Side-chain changes in a minibinder against a Comamonas acyl-CoA thioesterase

The target is an acyl-CoA thioesterase from Comamonas: MAALTWPETGPVFRVATGIRFAQCDPAGIVFYPQYLVLFQSLVEDWFNQALHYPYAQMLGPERTGLPIVHLACDFRAIARMGDAVQLELAVLRLGSRSLQLALRCVGDDGQVRALAHQALVFTSLDSHEAIRIPAAIHRRMAAWLAGERFQ

The starting binder has 65 residues: GLPYRDTLTVTLIDEDGRVVDRRETDDADNQNRAMVDPLRANAATVAGLPEFRVTLDSKRTPVPQ

Modelled complex:
Amino acid sequence: MAALTWPETGPVFRVATGIRFAQCDPAGIVFYPQYLVLFQSLVEDWFNQALHYPYAQMLGPERTGLPIVHLACDFRAIARMGDAVQLELAVLRLGSRSLQLALRCVGDDGQVRALAHQALVFTSLDSHEAIRIPAAIHRRMAAWLAGERFQ
Amino acid sequence: GLPYRDTLTVTLIDEDGRVVDRRETDDADNQNRAMVDPLRANAATVAGLPEFRVTLDSKRTPVPQ
Repeated sequence: MAALTWPETGPVFRVATGIRFAQCDPAGIVFYPQYLVLFQSLVEDWFNQALHYPYAQMLGPERTGLPIVHLACDFRAIARMGDAVQLELAVLRLGSRSLQLALRCVGDDGQVRALAHQALVFTSLDSHEAIRIPAAIHRRMAAWLAGERFQ
Repeated sequence: GLPYRDTLTVTLIDEDGRVVDRRETDDADNQNRAMVDPLRANAATVAGLPEFRVTLDSKRTPVPQ
């Protein structure tokens, strides 16, 4: 099984958070689908906080969706209720219509709890077909990748 | 209905690379079950695994109107 990798260089968007009771099974261990919910929130935070392009504006008035077409997620170590973790996002590939992301949850001991690769395709919510990444969004992603930070 | 159908395939893979479960929806009404059933069915299985992988694949197909 080919290992999912984390890029050794390039920008990383990072959010510190804590593991909550609602995310855990009765043994106090994170129920693994909750990582996918956390990663979705991380992608939205990236748009809102790093790209300064409101996610709700993209999906609402601009009628542009970003569905996942492929995800692979490795669950490598247990996280427990009350753990402090870092949620991290890196871009593996920026295409003309598509975006490939690496997403991970890292404990305060430096151990990766979960690592995912996601392939996402920009899609019109009117036609429901793939579209080119809107120019304004593509510019912000490319600039963020180049190390630029917006005001 | 929607003008498209999403077919979701969820695959559970153990640390040796062995597929230990695969489920897919064959219609839109089963999308929540396709996501929920592997999660429910796999809870005991994954509790015994030190590491595992889950993959999700989505294919969108137009539905004639």

All structures and outcomes here are computed predictions, untested by experiment.

The binder's third strand pairs with a target strand, forming backbone hydrogen bonds to target Val69, Leu71, Cys73 and Phe75. The binder's helix rests on target Tyr32 and Pro33, while its first strand reaches target Met1 and His128. Each mutant is built from and compared with the reference, the best design so far. Changed residues always belong to the binder.

1. The first mutant has glutamate in place of Asp14, which grazes target Met1, and phenylalanine in place of Val54, which pairs with target Cys73 and packs against Tyr32 and Phe75. Relative to the reference, the predicted interaction is far weaker. No reliable pose emerges, perhaps because the new ring crowds the target's aromatic side chains.

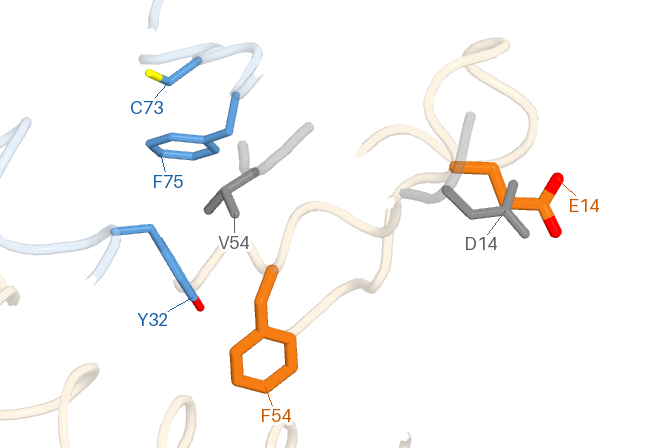
Phe54 and Glu14 overlaid on the reference pose near target Tyr32, Cys73 and Phe75, with old side chains gray, new ones orange and target residues blue. These views use one predicted model apiece and draw its polar contacts as dashes; the text counts only contacts that most of the models share.

2. Tyrosine in place of Leu56, phenylalanine in place of Asp57 and valine in place of Ser58 alter strand residues hydrogen-bonded to target Leu71, His70 and Val69, respectively. Together they impair predicted binding. Backbone pairing survives, but Phe57 cannot form aspartate's hydrogen bond, which may explain part of the loss.

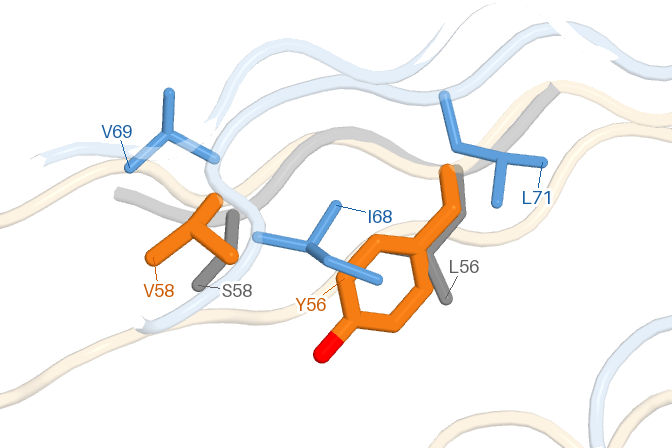
Tyr56 and Val58 with target Ile68, Val69 and Leu71.

3. Isoleucine in place of Pro3, a loop residue without lasting target contact, accompanies tyrosine in place of Leu56, the partner of target Leu71. The computed verdict is impairment. Tyr56 keeps the pairing and packs against target Ile68 and Leu71, so the contacts do not explain the decline.

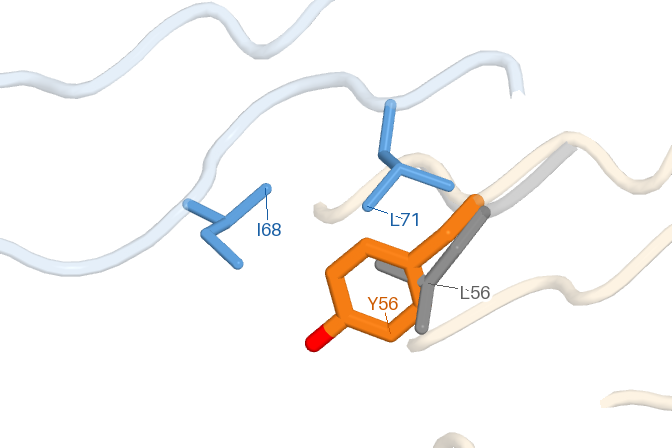
Tyr56 with target Ile68 and Leu71.

4. This mutant carries aspartate in place of both Glu15, which brushes target Met1, and Leu56, opposite target Leu71. The modelled interaction becomes much weaker. The binder has no dependable placement, plausibly because a charge at position 56 suits its nonpolar surroundings poorly.

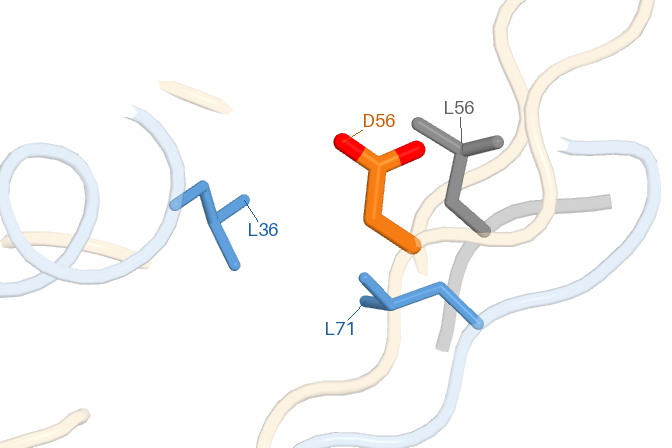
Asp56 overlaid on the reference pose near target Leu36 and Leu71.

5. Tryptophan in place of Asp14, near target Met1, joins isoleucine in place of Phe52, which lies against target Tyr32 and Phe75, and phenylalanine in place of Ser58, paired with target Val69. These changes severely impair predicted binding. The pose is uncertain; lost aromatic packing at position 52 is one possible cause.

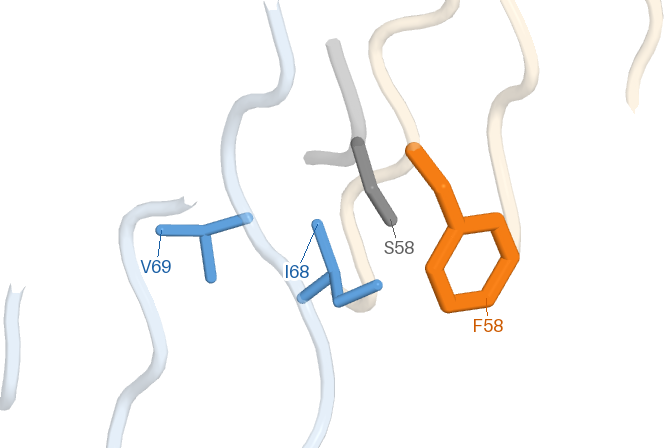
Phe58 overlaid on the reference pose near target Ile68 and Val69.

6. Phenylalanine stands in place of both Tyr4, which contacts target His128, and Leu56, paired with target Leu71. The predicted verdict is essentially no change, and the reference stays. Both contacts persist, and Phe56 also reaches target Ile68, suggesting that a nonpolar ring fits here.

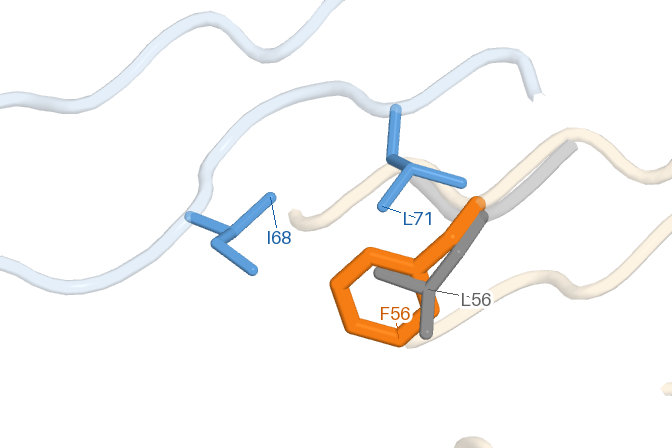
Phe56 with target Ile68 and Leu71.

7. The changes are tyrosine in place of Pro38, leucine in place of Arg53 and isoleucine in place of Val54. Pro38 makes no stable contact, and Val54 meets target Tyr32, Cys73 and Phe75. Arg53 forms a salt bridge with target Asp74, touches Met1 and Leu4, and hydrogen-bonds to the Ala2 backbone. The predicted interaction is far weaker. No convincing complex forms, possibly because leucine cannot supply arginine's polar bonds.

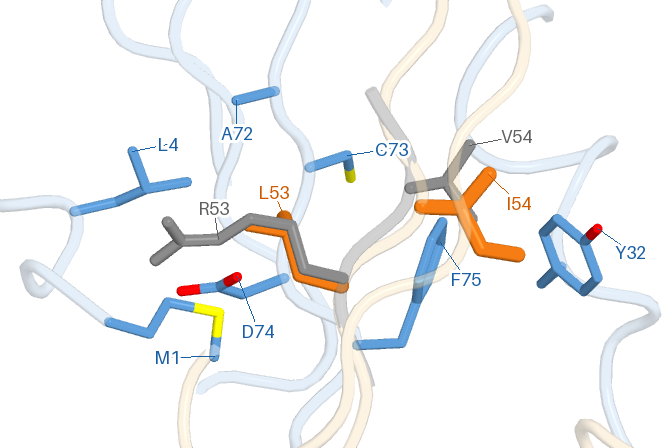
Leu53 and Ile54 overlaid on the reference pose near target Tyr32, Asp74 and Phe75.

8. The helix receives proline in place of Leu39, which covers target Tyr32 and Pro33, and isoleucine in place of Val46, which touches the same tyrosine. The pair impairs modelled binding. Pro39 makes a backbone hydrogen bond to target Tyr32 and binder Pro38 meets target Pro33, but Ile46 loses steady contact. The new contacts probably cannot offset the lost packing.

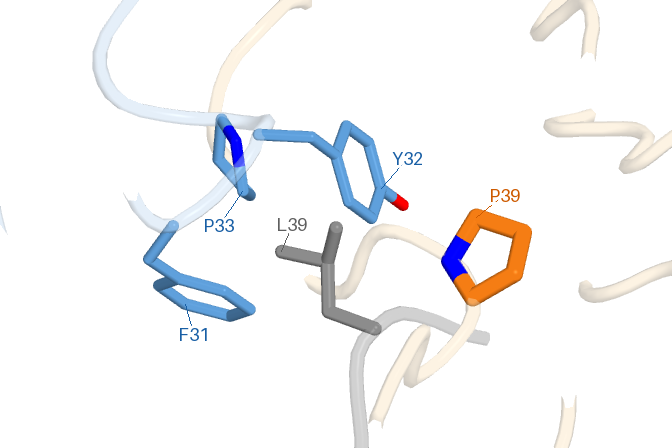
Pro39 with target Phe31, Tyr32 and Pro33.

9. Valine in place of Arg53, glutamine in place of Thr55 and asparagine in place of Leu56 alter partners of target Asp74, Ala72 and Leu71, respectively. The computed verdict is severe impairment. The pose is unresolved, and both the missing salt bridge and polarity at position 56 are plausible causes.

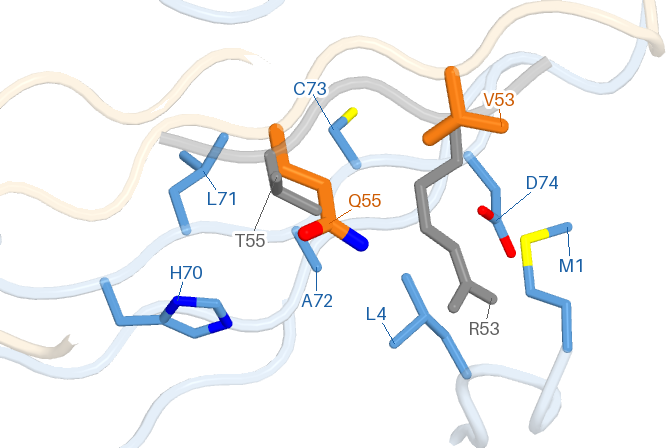
Val53 and Gln55 overlaid on the reference pose near target Ala72 and Asp74.

10. Valine in place of Thr55, which rests on target Ala72, comes with lysine in place of Leu56, across from target Leu71. The interaction is predicted to be much weaker. No trustworthy pose results, suggesting that positive charge suits position 56 no better than negative.

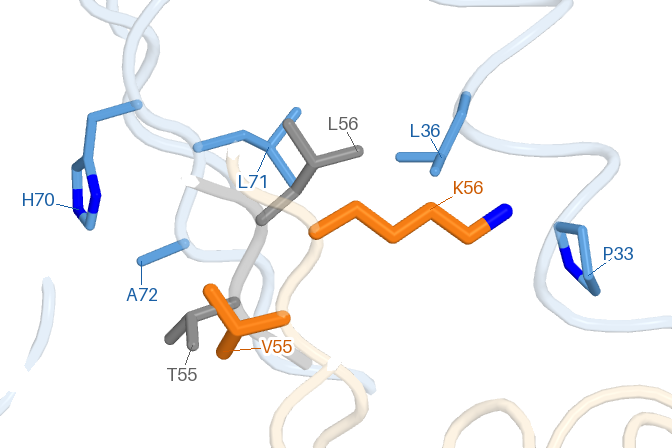
Lys56 and Val55 overlaid on the reference pose near target Leu36, Leu71 and Ala72.

11. Tyrosine in place of Asn32, a helix residue without lasting target contact, accompanies methionine in place of Ser58, paired with target Val69. Together they greatly improve predicted binding, and this mutant becomes the reference. Binder Tyr32 packs against target Phe31, Pro33, Gln34 and Val37 and hydrogen-bonds to Gln34, while binder Met35 gains target Pro33 and Phe75. Met58 keeps serine's contacts. The ring's reach across a largely nonpolar patch seems the likelier cause, although neither change is tested alone.

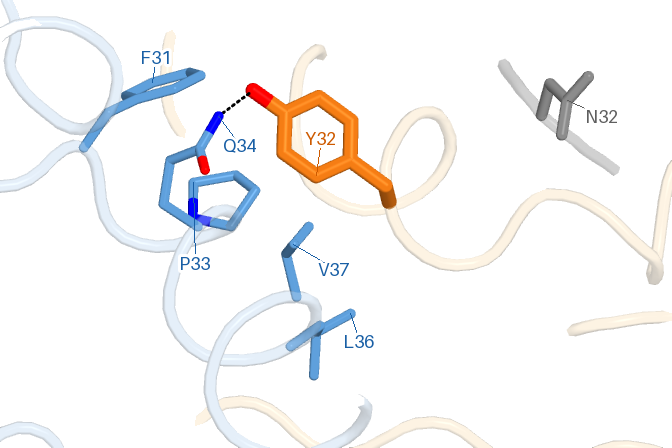
Binder Tyr32 with target Phe31, Pro33, Gln34 and Val37, the earlier binder overlaid on the mutant's pose.

12. Arginine in place of Glu15, near target Met1, joins isoleucine in place of both Phe52 and Val54, which share target Phe75. The predicted verdict is severe impairment. Strand pairing holds and Ile54 reaches target Tyr32, but position 52 loses that contact. In the helix, binder Gln31 loses target Ile68 and binder Tyr32 loses target Pro33, suggesting that altered strand packing shifts the helix.

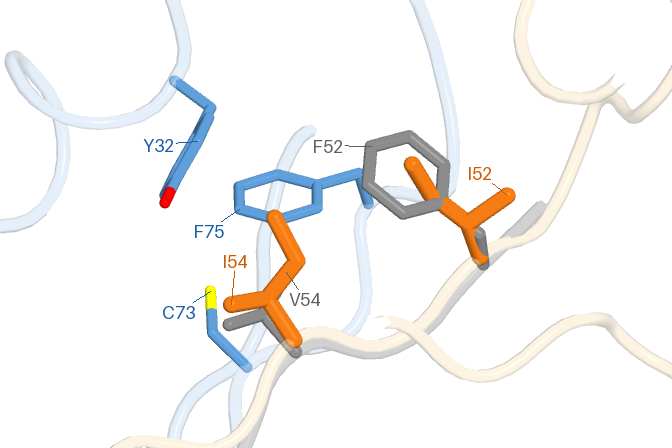
Ile54 and Ile52 with target Tyr32, Cys73 and Phe75.

13. The loops receive isoleucine in place of Glu15, which skims target Met1, and tyrosine in place of Glu51, which lies against target Arg76. The modelled interaction is weaker. Tyr51 touches target Met1, Asp74 and Arg76, but binder Leu2 and Gln31 lose their contacts. Removing a negative charge beside the arginine may contribute.

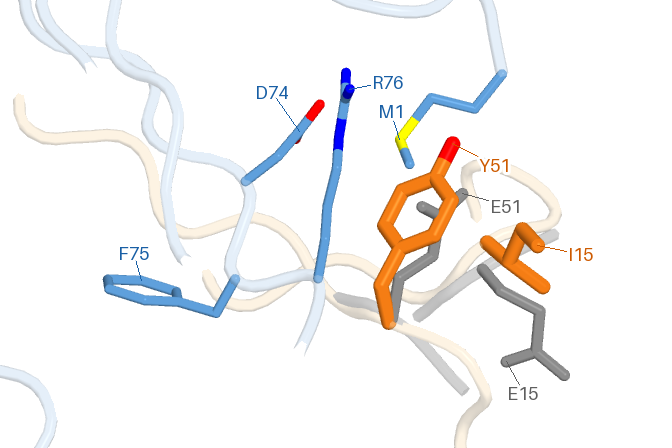
Tyr51 and Ile15 with target Met1, Asp74 and Arg76.

14. Proline in place of Leu2, valine in place of Thr55 and glutamine in place of Leu56 change residues packed against target His128, Ala72 and Leu71, respectively. They sharply impair predicted binding. The binder cannot be placed reliably, again consistent with a need for nonpolar character at position 56.

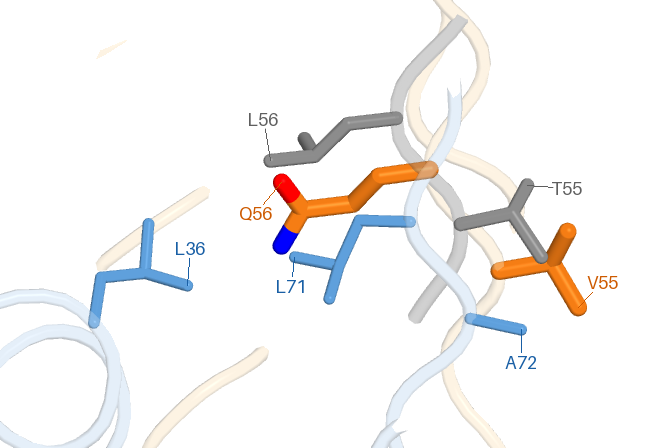
Gln56 and Val55 overlaid on the reference pose near target Leu36, Leu71 and Ala72.

15. This mutant has phenylalanine in place of Gln31, which hydrogen-bonds to the backbone of target Ile68, and leucine in place of Phe52, which contacts target Tyr32 and Phe75. The computed verdict is a large impairment. Binder Phe31 finds no steady partner, Leu52 keeps only its backbone bond, and binder Tyr32 loses its hydrogen bond to target Gln34. Either change could loosen the interface.

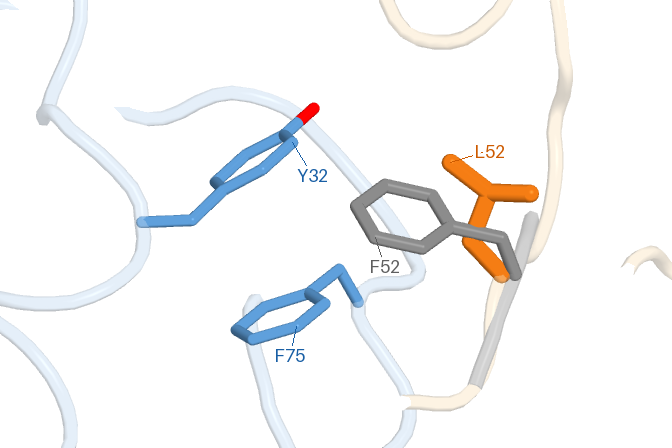
Leu52 with target Tyr32 and Phe75.

16. Tyrosine in place of Val46, which touches target Tyr32, accompanies valine in place of Arg53, the salt-bridge partner of target Asp74. The predicted interaction is far weaker. No clear pose remains, possibly through loss of arginine's bonds or crowding at position 46.

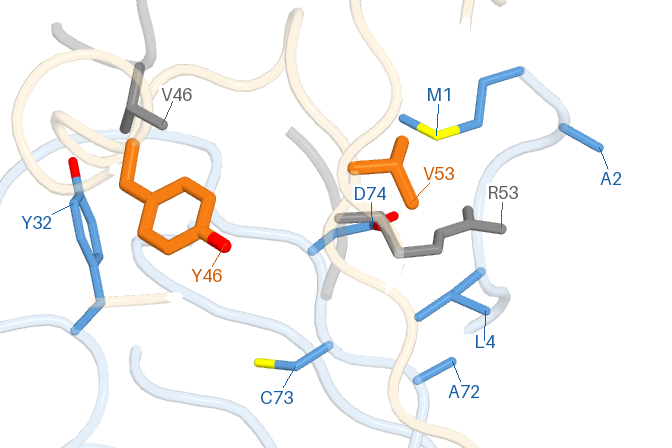
Val53 and Tyr46 overlaid on the reference pose near target Tyr32 and Asp74.

17. Valine in place of Gly17, near target Met1, joins lysine in place of Phe52 and glutamine in place of Leu56, which pack against target Phe75 and Leu71, respectively. The combination greatly impairs modelled binding. The pose is uncertain, probably because polar groups now face hydrophobic surfaces.

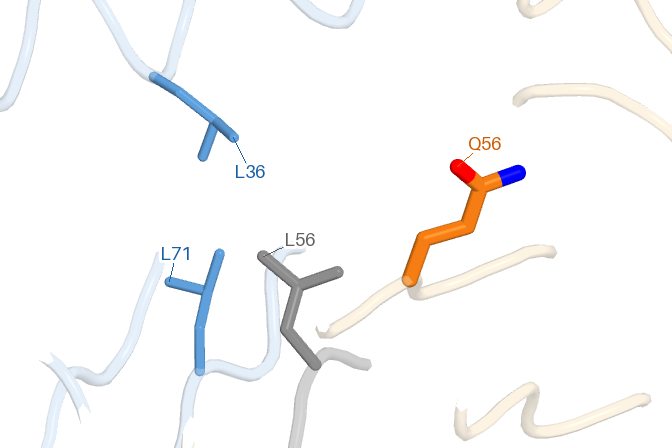
Gln56 overlaid on the reference pose near target Leu36 and Leu71.

18. Phenylalanine stands in place of both Tyr4, which grazes target Ser127 through Glu129, and Ile13, which contacts target Met1, with valine in place of Met58, paired with target Val69. The predicted verdict is improvement, and this mutant becomes the reference. Phe4 packs against target His128, Phe13 and Val58 keep their predecessors' partners, and binder Val36 gains target Pro33. Closer peripheral packing may help, but no change can be credited individually.

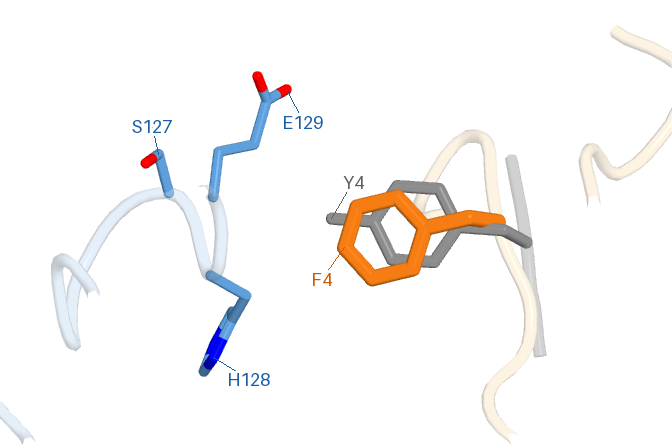
Phe4 with target Ser127, His128 and Glu129.

19. Histidine in place of Leu2, phenylalanine in place of Gln31 and tryptophan in place of Arg53 alter partners of target His128, Ile68 and Asp74, respectively. The computed interaction is much weaker. No dependable pose appears, plausibly because the rings at positions 31 and 53 cannot reproduce the original polar bonds.

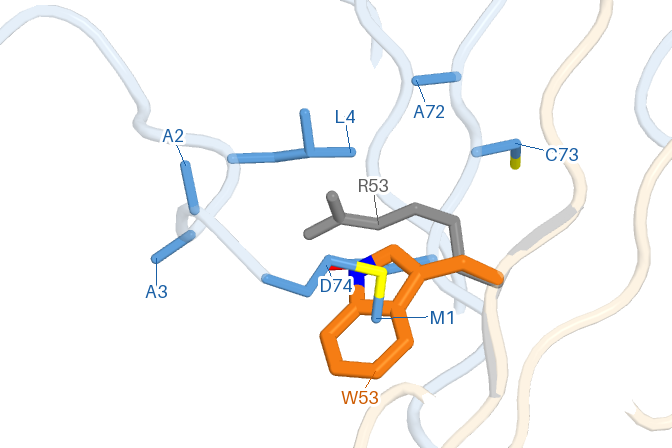
Trp53 overlaid on the reference pose near target Met1, Ala2, Leu4 and Asp74.

The best design is mutant 18, predicted to bind far better than the start and carrying Phe4, Phe13, Tyr32 and Val58: GLPFRDTLTVTLFDEDGRVVDRRETDDADNQYRAMVDPLRANAATVAGLPEFRVTLDVKRTPVPQ

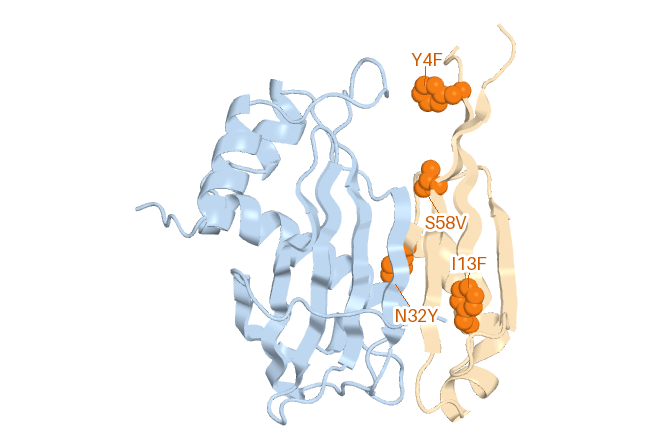
The final complex, with the target pale blue, the binder pale orange and side chains that differ from the start as orange spheres.

The predictions favor a binder strand paired with target Val69 through Phe75. Along it, they prefer phenylalanine at position 52 against the target's aromatic rings, arginine at 53 for target Asp74, compact valine at 54, and leucine or phenylalanine at 56. Thr55 and Asp57 meet target Ala72 and His70, while position 58 accepts serine, methionine or valine. On the binder's helix, they favor tyrosine at 32 over the patch around target Pro33, glutamine at 31 for the backbone of target Ile68, and nonpolar packing from Met35, Val36, Leu39 and Val46. Phenylalanines at 4 and 13 suit target His128 and Met1.

Because every mutant combines changes, these preferences remain inferences. The predictions argue against charged or polar side chains at binder position 56, replacing Phe52 or Arg53, enlarging Val54, and putting proline at helix position 39.